# Replacements in an antibody Fv against ThiS

The target, bacterial thiamine biosynthesis protein ThiS: MDLFVNGVKETAEPCTIDQLVARKGLAPGALVVELNQQIIKQEQWSITPLKDGDRLELLSFVGGG

The starting antibody Fv: VH: QVQLVQSGAEVKKPGSSVKVSCKASGGTIRNLAISWVRQAPGQGLEWMGWIIPIADRTNYAQKFQGRVIITADESSNTAYMELNSLKSEDTAVYYCAKYSVKRIDFTRRPDNYDPLIWGQGTMVTVSS VL: DIVLTQTPLSLPVSLGDQASISCRSSQSLLRSDGNNYLHWYLQKPGQSPKLLIYKASNRASGVPDRFSGSGSGTDFTLKISRVEAEDLGVYFCSQEAEDASLTFGAGTKLELK

Here is the predicted structure of the unmutated complex.
Amino acid sequence: MDLFVNGVKETAEPCTIDQLVARKGLAPGALVVELNQQIIKQEQWSITPLKDGDRLELLSFVGGG
Amino acid sequence: QVQLVQSGAEVKKPGSSVKVSCKASGGTIRNLAISWVRQAPGQGLEWMGWIIPIADRTNYAQKFQGRVIITADESSNTAYMELNSLKSEDTAVYYCAKYSVKRIDFTRRPDNYDPLIWGQGTMVTVSS
Amino acid sequence: DIVLTQTPLSLPVSLGDQASISCRSSQSLLRSDGNNYLHWYLQKPGQSPKLLIYKASNRASGVPDRFSGSGSGTDFTLKISRVEAEDLGVYFCSQEAEDASLTFGAGTKLELK
Repeated sequence: MDLFVNGVKETAEPCTIDQLVARKGLAPGALVVELNQQIIKQEQWSITPLKDGDRLELLSFVGGG
Repeated sequence: QVQLVQSGAEVKKPGSSVKVSCKASGGTIRNLAISWVRQAPGQGLEWMGWIIPIADRTNYAQKFQGRVIITADESSNTAYMELNSLKSEDTAVYYCAKYSVKRIDFTRRPDNYDPLIWGQGTMVTVSS
Repeated sequence: DIVLTQTPLSLPVSLGDQASISCRSSQSLLRSDGNNYLHWYLQKPGQSPKLLIYKASNRASGVPDRFSGSGSGTDFTLKISRVEAEDLGVYFCSQEAEDASLTFGAGTKLELK
């Protein structure tokens, strides 16, 4: 499937938000995920499948990690 | 340029609660993350927790879990820290401090550091 | 939980002296991006902490070059090459975890002999 992550197109295997976050090596603790202009709370990441054409904005604290 | 202005000093009795405010100006609190840190007289700094208003998400230090409630009100551009069941050892200056929330750039290492911006502090005295 | 241990807790100096303050972490603060997430602050009486050094060795804006930070992993040092009167106060190291939680050292009071 094709995704747009922070405005950049990428090809990904089918996954949920939490799986995409893990594949990118991101620590979830200070991460904010917006899917198709909607903030998805962390407790919903594992039950939120991504589909072809989805748009994600991945945000973090500056200086945090 | 974001500035944080805190509410004034408070004197409280043991067993009561305090709610300290932290008003942002020069930016929208929704786009910030706000930490709360306290300092007892003559002591070091102790992190209490943070809130990310855009994600409606909080993180509390273990020591304060169950006693602290951190909230934000976007309409007044203000964050709050409420500490319940006050004891004399809760006498301290309470600070808010902000982080910025920014888009991750996967094409290069994050090399920006946006230092914490601190409020002026709020003295809370718990007197028996 | 990460523990930061500062030494010394009190550092008496004469103006013009070199000063050196140590911060040791119970866990490595070096992340995969090659940065150490250890910061140094100066706090003067009645004021909020002011950032001096971020990510172990980078001077914050407006900080004089007599301040320098060094170290990696678990051992970090703040040096002041020539202490001036405005440098007196309490120095804290801090670390910022990946979940943005904060830890602070107990502080080092830089004071006149």

The site centers on the target's last strand, E57 to L59, and the tail that follows, S60 to G65. The heavy CDR3 loop runs along this stretch, while heavy CDR2 reaches target V32, I39 and the loop around P28. Light CDR3 meets that loop and the tail.

Every structure and change in binding described here is predicted, and none is measured. Numbering is sequential along each chain, and binder residues are marked heavy or light. Each trial is compared with the baseline, the best design up to that point.

## Trial 1: heavy Y99E, heavy K102P and light E98D

The model suggests that heavy Y99E, heavy K102P and light E98D together leave affinity far lower than before. In the baseline, heavy Y99 rests on target F61, heavy K102 forms a backbone hydrogen bond with target S60, and light E98 touches target A27. The variant has no reliable bound structure. Proline lacks an amide hydrogen and could disrupt the backbone pairing, but the three effects cannot be separated.

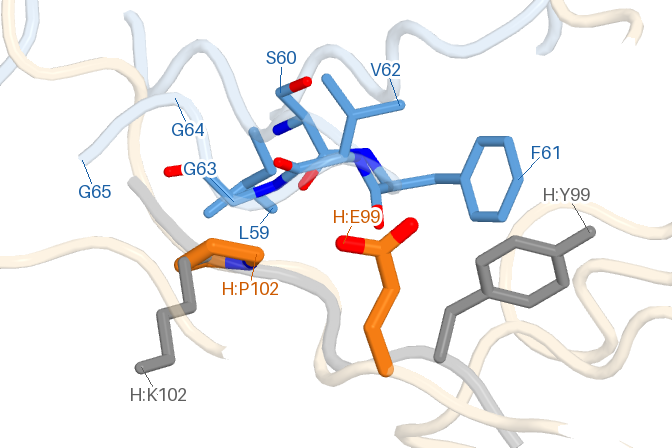
Heavy K102P and Y99E beside target L59 to G65, with old side chains gray, new ones orange and target residues blue. In every panel, a dashed line is a polar contact in that particular model; only those that persist from model to model count as bonds in the text.

## Trial 2: heavy R103W

Applied to the baseline, heavy R103W is predicted to disfavor binding. The arginine forms a salt bridge with target E57, hydrogen bonds to the backbone of target N6, and lies against N6 and L59. The tryptophan variant cannot be placed with confidence. Its ring offers bulk without charge, which suggests that size alone is not enough here.

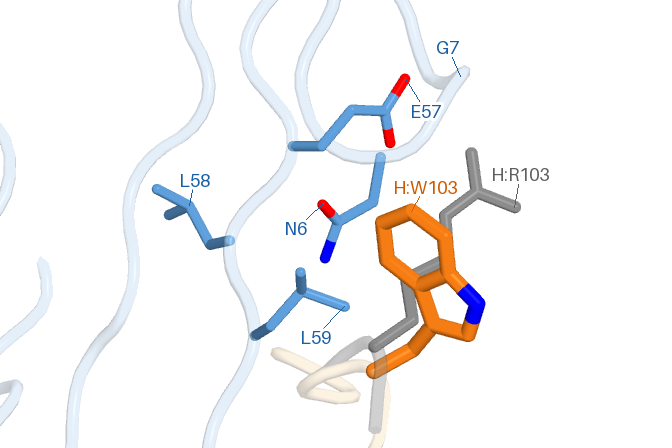
Heavy R103W with target N6, G7 and E57 to L59.

## Trial 3: heavy R103S, light E96I and light D99I

Carrying heavy R103S, light E96I and light D99I, the modelled complex appears much less stable than the baseline. Serine cannot reproduce the salt bridge to target E57. The isoleucines displace light E96, which hydrogen bonds to the backbone of target G64, and light D99, which touches target G29. The binding geometry becomes uncertain, so the loss cannot be traced to particular contacts.

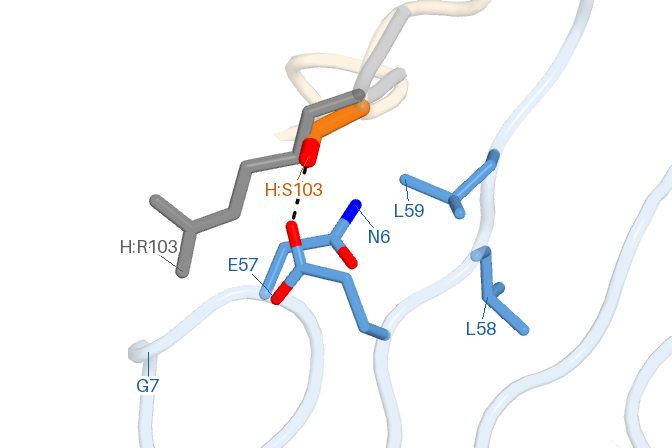
Heavy R103S near target N6, E57 and L59.

## Trial 4: heavy R103G

If heavy R103G is made, predicted binding is poorer. Again no dependable arrangement of the complex emerges. Glycine and tryptophan lie at opposite extremes of size and both lose ground, so the likely common cause is the missing arginine chemistry toward target E57 and N6.

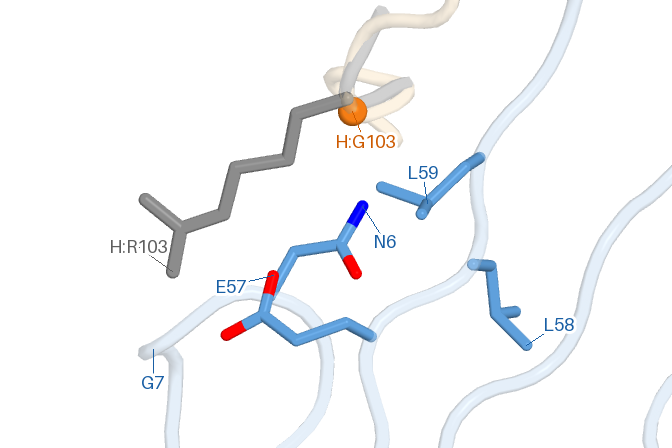
Heavy R103G facing target N6, G7 and E57 to L59.

## Trial 5: heavy I54L, V101L and D105N

The model estimates that heavy I54L, V101L and D105N together boost binding. Heavy 54 stays against target I39, and heavy 105 has no lasting target contact in either form. Heavy V101 touches target L59 and F61, whereas the longer leucine meets V32, S60 and F61. Fuller coverage of this hydrophobic patch is a plausible explanation, though no replacement is tested alone. All three enter the baseline.

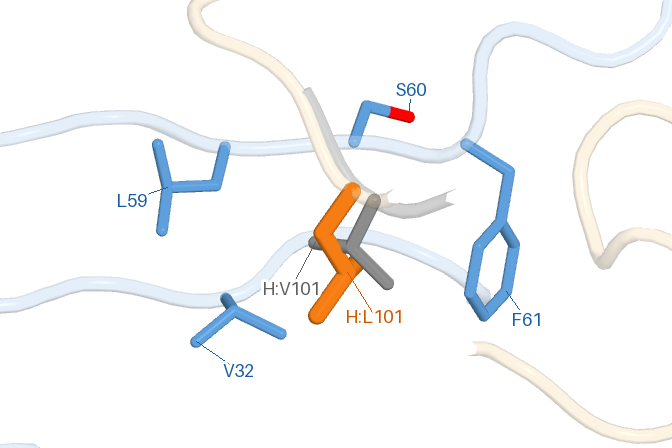
Heavy V101L among target V32, L59, S60 and F61.

## Trial 6: heavy L54I, F106Y and P115I

For heavy L54I, F106Y and P115I, the model expects binding to fall. Heavy 54 still meets target I39, and heavy 115 stays off the target. Heavy F106 sits against target K24, L26 and L58, but the tyrosine gives these up and only grazes N6. Heavy I104 also loses target L59. A hydroxyl may suit this largely nonpolar surface poorly, although the other replacements could contribute.

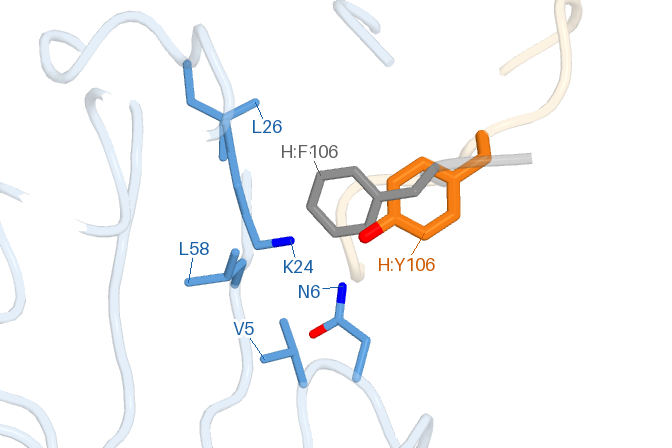
Heavy F106Y with target V5, N6, K24, L26 and L58.

## Trial 7: heavy R108P

The model suggests that heavy R108P leaves affinity about where it was. Neither side chain keeps up a contact with the target, and this part of heavy CDR3 seems to accept a more constrained backbone. The baseline keeps arginine.

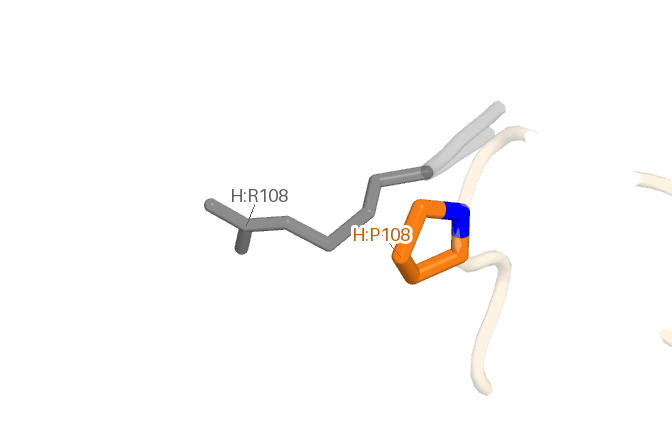
Heavy R108P, with no target residue close enough to be drawn.

## Trial 8: heavy Y113S, heavy D114H and light E96H

Applied to the baseline, heavy Y113S, heavy D114H and light E96H are predicted to be roughly binding-neutral. Heavy 113 lets go of target G63 and G64, and light 96 of G63. Heavy 114 trades its contact with target V62 for a faint one with G63 and G64. The glycine-rich tail is probably flexible, which could make these contacts cheap to lose. None of the replacements is kept.

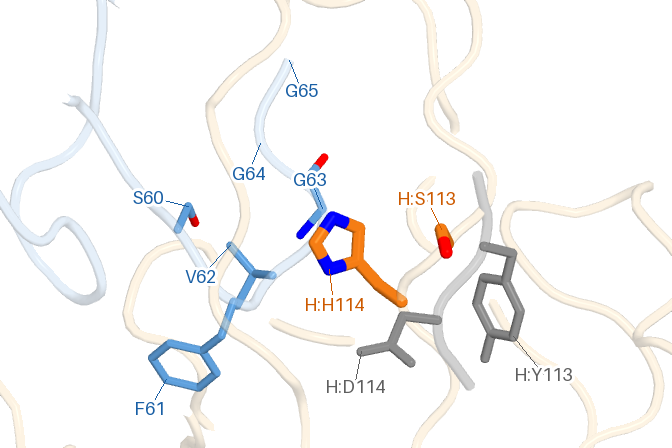
Heavy D114H and Y113S along target S60 to G65.

## Trial 9: heavy L101Q, R103P and Y113D

Carrying heavy L101Q, R103P and Y113D, the modelled complex appears less stable than the baseline. The glutamine touches target L59 and F61 but no longer V32 or S60. The proline loses the salt bridge to target E57 and the hydrogen bond to N6, and the aspartate leaves the tail.

Nearby, heavy I104 loses target L59 and heavy F106 loses L26 and L58, while heavy Y99 and light E96 pick up V62. The outcome fits the other replacements of heavy R103, though the proline's own share is unknown.

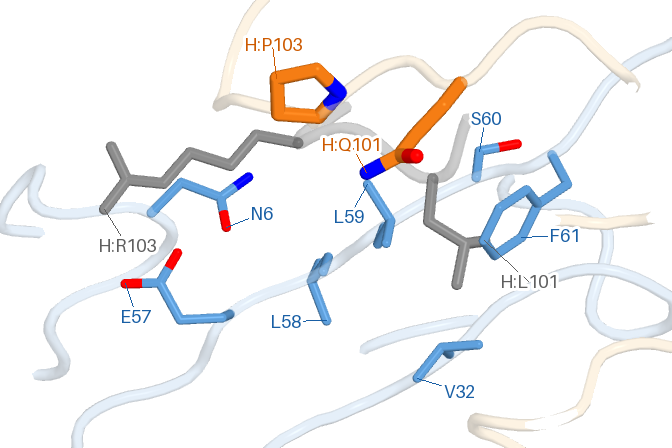
Heavy R103P and L101Q with target N6, V32 and E57 to F61.

## Trial 10: heavy Y99L

If heavy Y99L is made, predicted binding is comparable. Leucine keeps the tyrosine's contacts with target F61 and G63 and adds V62, while light D99 slips off target G29. An aliphatic side chain apparently serves as well as a ring here. The tyrosine stays.

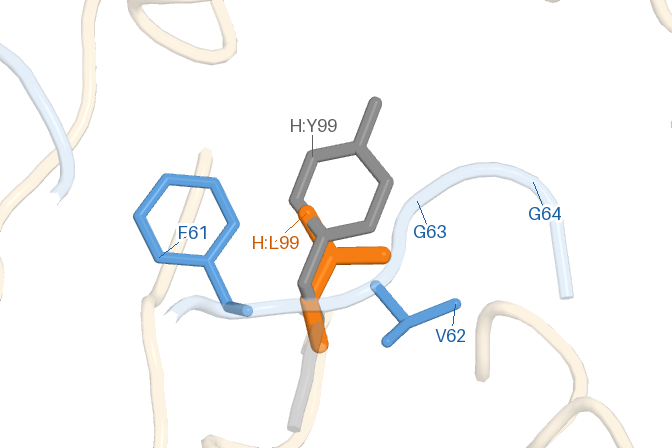
Heavy Y99L beside target F61 to G64.

## Trial 11: heavy Y113N

The model estimates that heavy Y113N does not appreciably change binding. The tyrosine's contact with target G63 and G64 gives way to a hydrogen bond to the G63 backbone, and heavy F106 loses target L58. A new bond to an exposed tail may gain little over bonding to water. The baseline is unchanged.

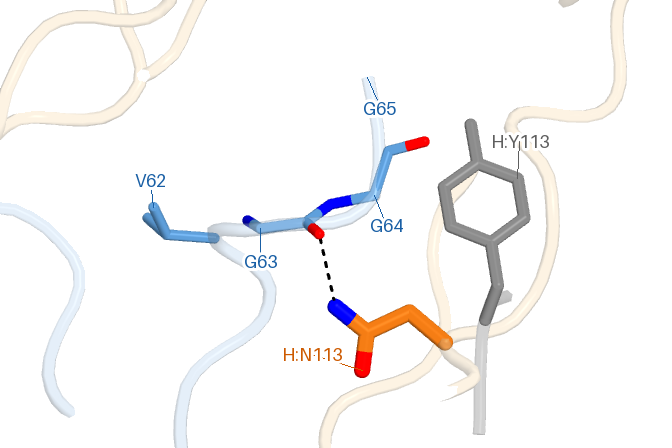
Heavy Y113N near target V62 to G65.

## Trial 12: light D99L

For light D99L, the model expects binding to hold. The aspartate touches target G29, whereas leucine reaches A30 and F61, and light E98 loses target A27. The new nonpolar contacts may simply balance those given up. The replacement is not carried forward.

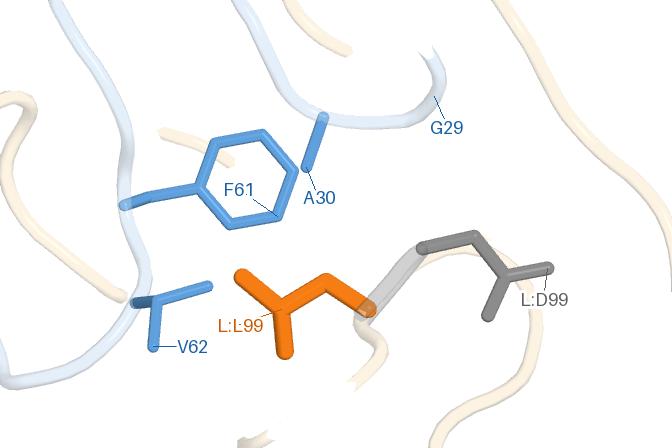
Light D99L with target G29, A30, F61 and V62.

## Trial 13: light A100G

The model suggests that light A100G leaves affinity higher than before. The alanine rests on target F61, while glycine only brushes A30, F61 and V62. Elsewhere, heavy K102 gains target G65 and light E96 gains V62. Removing the methyl group may give the tail room to settle, or let light CDR3 adopt a better backbone shape. Glycine joins the baseline.

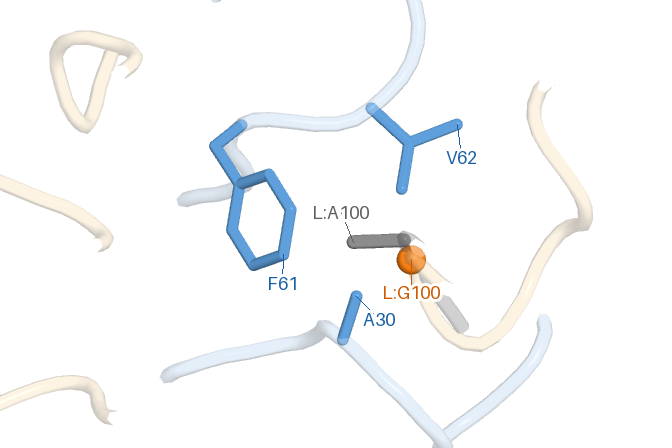
Light A100G beside target A30, F61 and V62.

## Trial 14: heavy I104K, Y113W and D114N

Applied to the baseline, heavy I104K, Y113W and D114N are predicted to be about binding-neutral. Like isoleucine, the lysine makes backbone hydrogen bonds with target N6 and L58 and lies against L26, L58 and S60. It loses L59 but adds L31 and a hydrogen bond to the G64 backbone. Its long aliphatic stem may stand in for the isoleucine.

The tryptophan leaves the tail, and heavy 114 loses a backbone bond with target G64. Heavy L101 and R103 lose target L59, and heavy K102 loses G65. The set is not adopted.

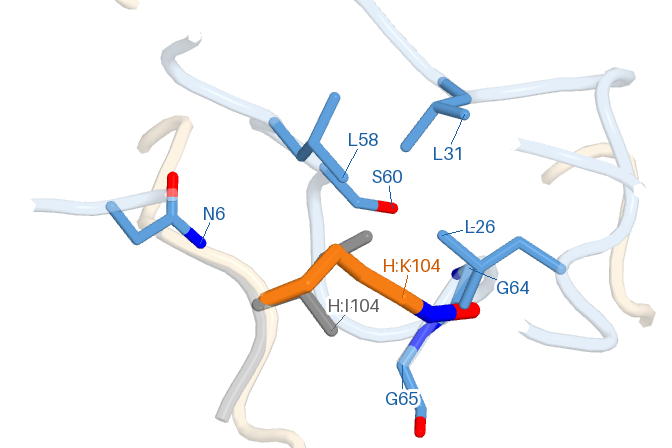
Heavy I104K among target N6, L26, L31, L58, S60, G64 and G65.

## Trial 15: light L102Q

Carrying light L102Q, the modelled complex appears about as stable as the baseline. Neither residue holds a contact with the target. Heavy L101 loses target L59 and heavy K102 loses G65, at no evident cost. Leucine remains.

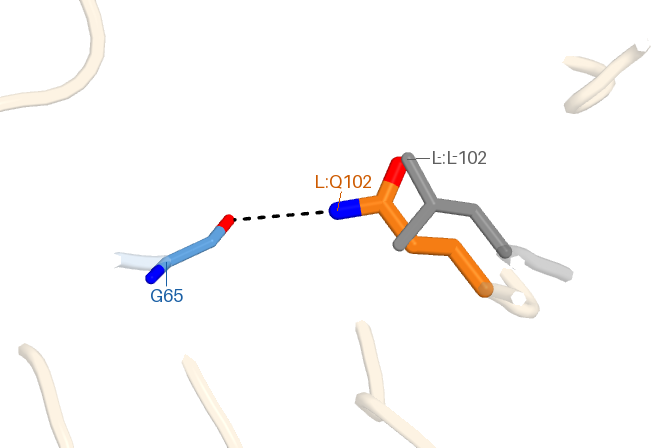
Light L102Q with target G65.

## Trial 16: light E98F

If light E98F is made, predicted binding is comparable. Phenylalanine keeps the contact with target A27 and adds G65 and a backbone hydrogen bond with A30. Light R31 now engages target G63 and G64, but heavy Y113 releases them and heavy K102 loses G65. The tail seems to change partners without net gain, and the glutamate stays.

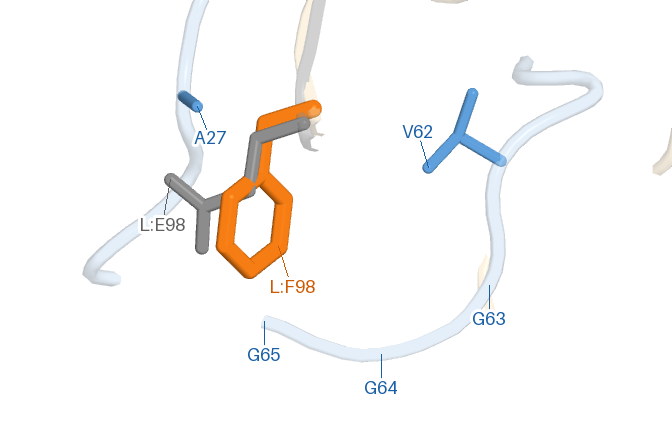
Light E98F with target A27 and V62 to G65.

## Trial 17: heavy I104G

The model estimates that heavy I104G greatly diminishes binding. Isoleucine lies against target L26, L58, L59 and S60, with backbone hydrogen bonds to N6 and L58. Glycine keeps only fleeting contact with N6 and L58. Heavy L101 and R103 also lose target L59, and heavy F106 loses K24. Since the lysine variant keeps both backbone bonds, a substantial side chain probably holds this stretch of loop in place.

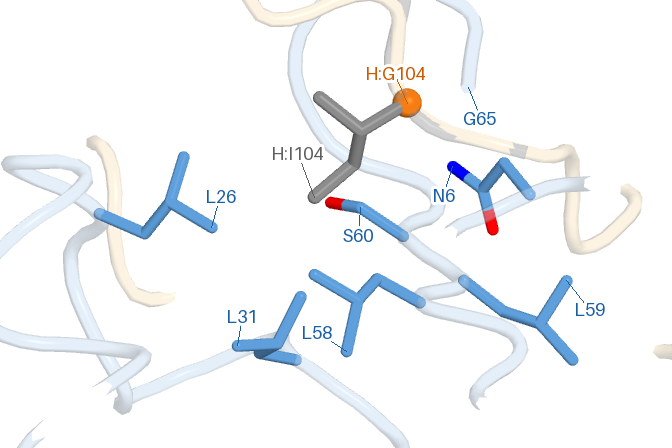
Heavy I104G with target N6, L26, L31, L58 to S60 and G65.

## Trial 18: heavy S100D

For heavy S100D, the model expects binding to rise. In this baseline the serine only skims target S60 and F61, and the aspartate does the same. Contact with target G65 passes from heavy K102 to heavy I104. These contacts do not explain the gain, which may come from the shape of the loop itself. The aspartate is kept.

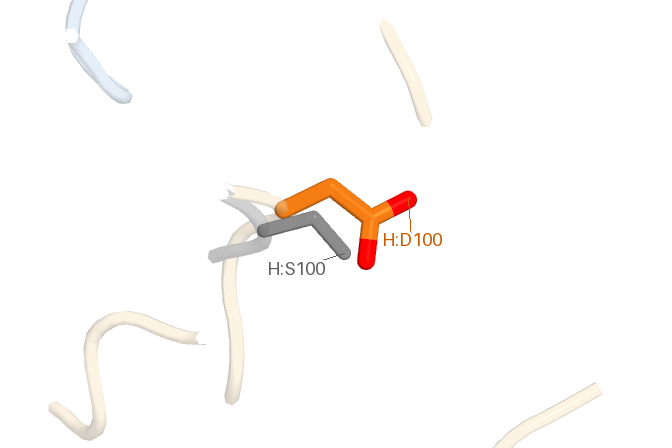
Heavy S100D, with no target residue near enough to be shown.

## The resulting design

The best design overall carries heavy I54L, S100D, V101L and D105N with light A100G. It is predicted to bind far better than the starting Fv, and its interface is modelled with confidence.

Its sequence: VH: QVQLVQSGAEVKKPGSSVKVSCKASGGTIRNLAISWVRQAPGQGLEWMGWIIPLADRTNYAQKFQGRVIITADESSNTAYMELNSLKSEDTAVYYCAKYDLKRINFTRRPDNYDPLIWGQGTMVTVSS VL: DIVLTQTPLSLPVSLGDQASISCRSSQSLLRSDGNNYLHWYLQKPGQSPKLLIYKASNRASGVPDRFSGSGSGTDFTLKISRVEAEDLGVYFCSQEAEDGSLTFGAGTKLELK

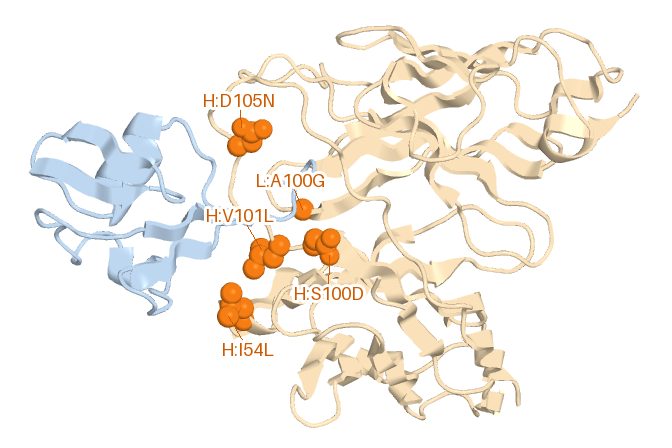
The whole final complex, with the target pale blue, the binder pale orange and side chains that differ from the start as orange spheres.

## What the predictions favor against ThiS

The predictions favor a heavy CDR3 that pairs its backbone with target N6, L58 and S60 through heavy 102 and 104. Heavy 103 does best as arginine, reaching target E57 and N6. Heavy 104 needs a side chain with enough nonpolar bulk to cover target L26 and L58. Phenylalanine at heavy 106 and leucine at heavy 101 extend the hydrophobic contact, although both are tested only in combinations.

Target F61 is surrounded by heavy A33, W50, I52 and Y99, with leucine an acceptable alternative at 99. Heavy R57 hydrogen bonds to the target's P28 loop and to Q42, but is never varied. Glycine at light 100 and aspartate at heavy 100 are favored despite little direct contact.

The predictions argue against replacing heavy R103 or stripping the side chain from heavy 104, and less firmly against proline at heavy 102 or tyrosine at heavy 106. Contacts with the target's terminal glycines are readily exchanged, and adding one is no assurance of better predicted binding.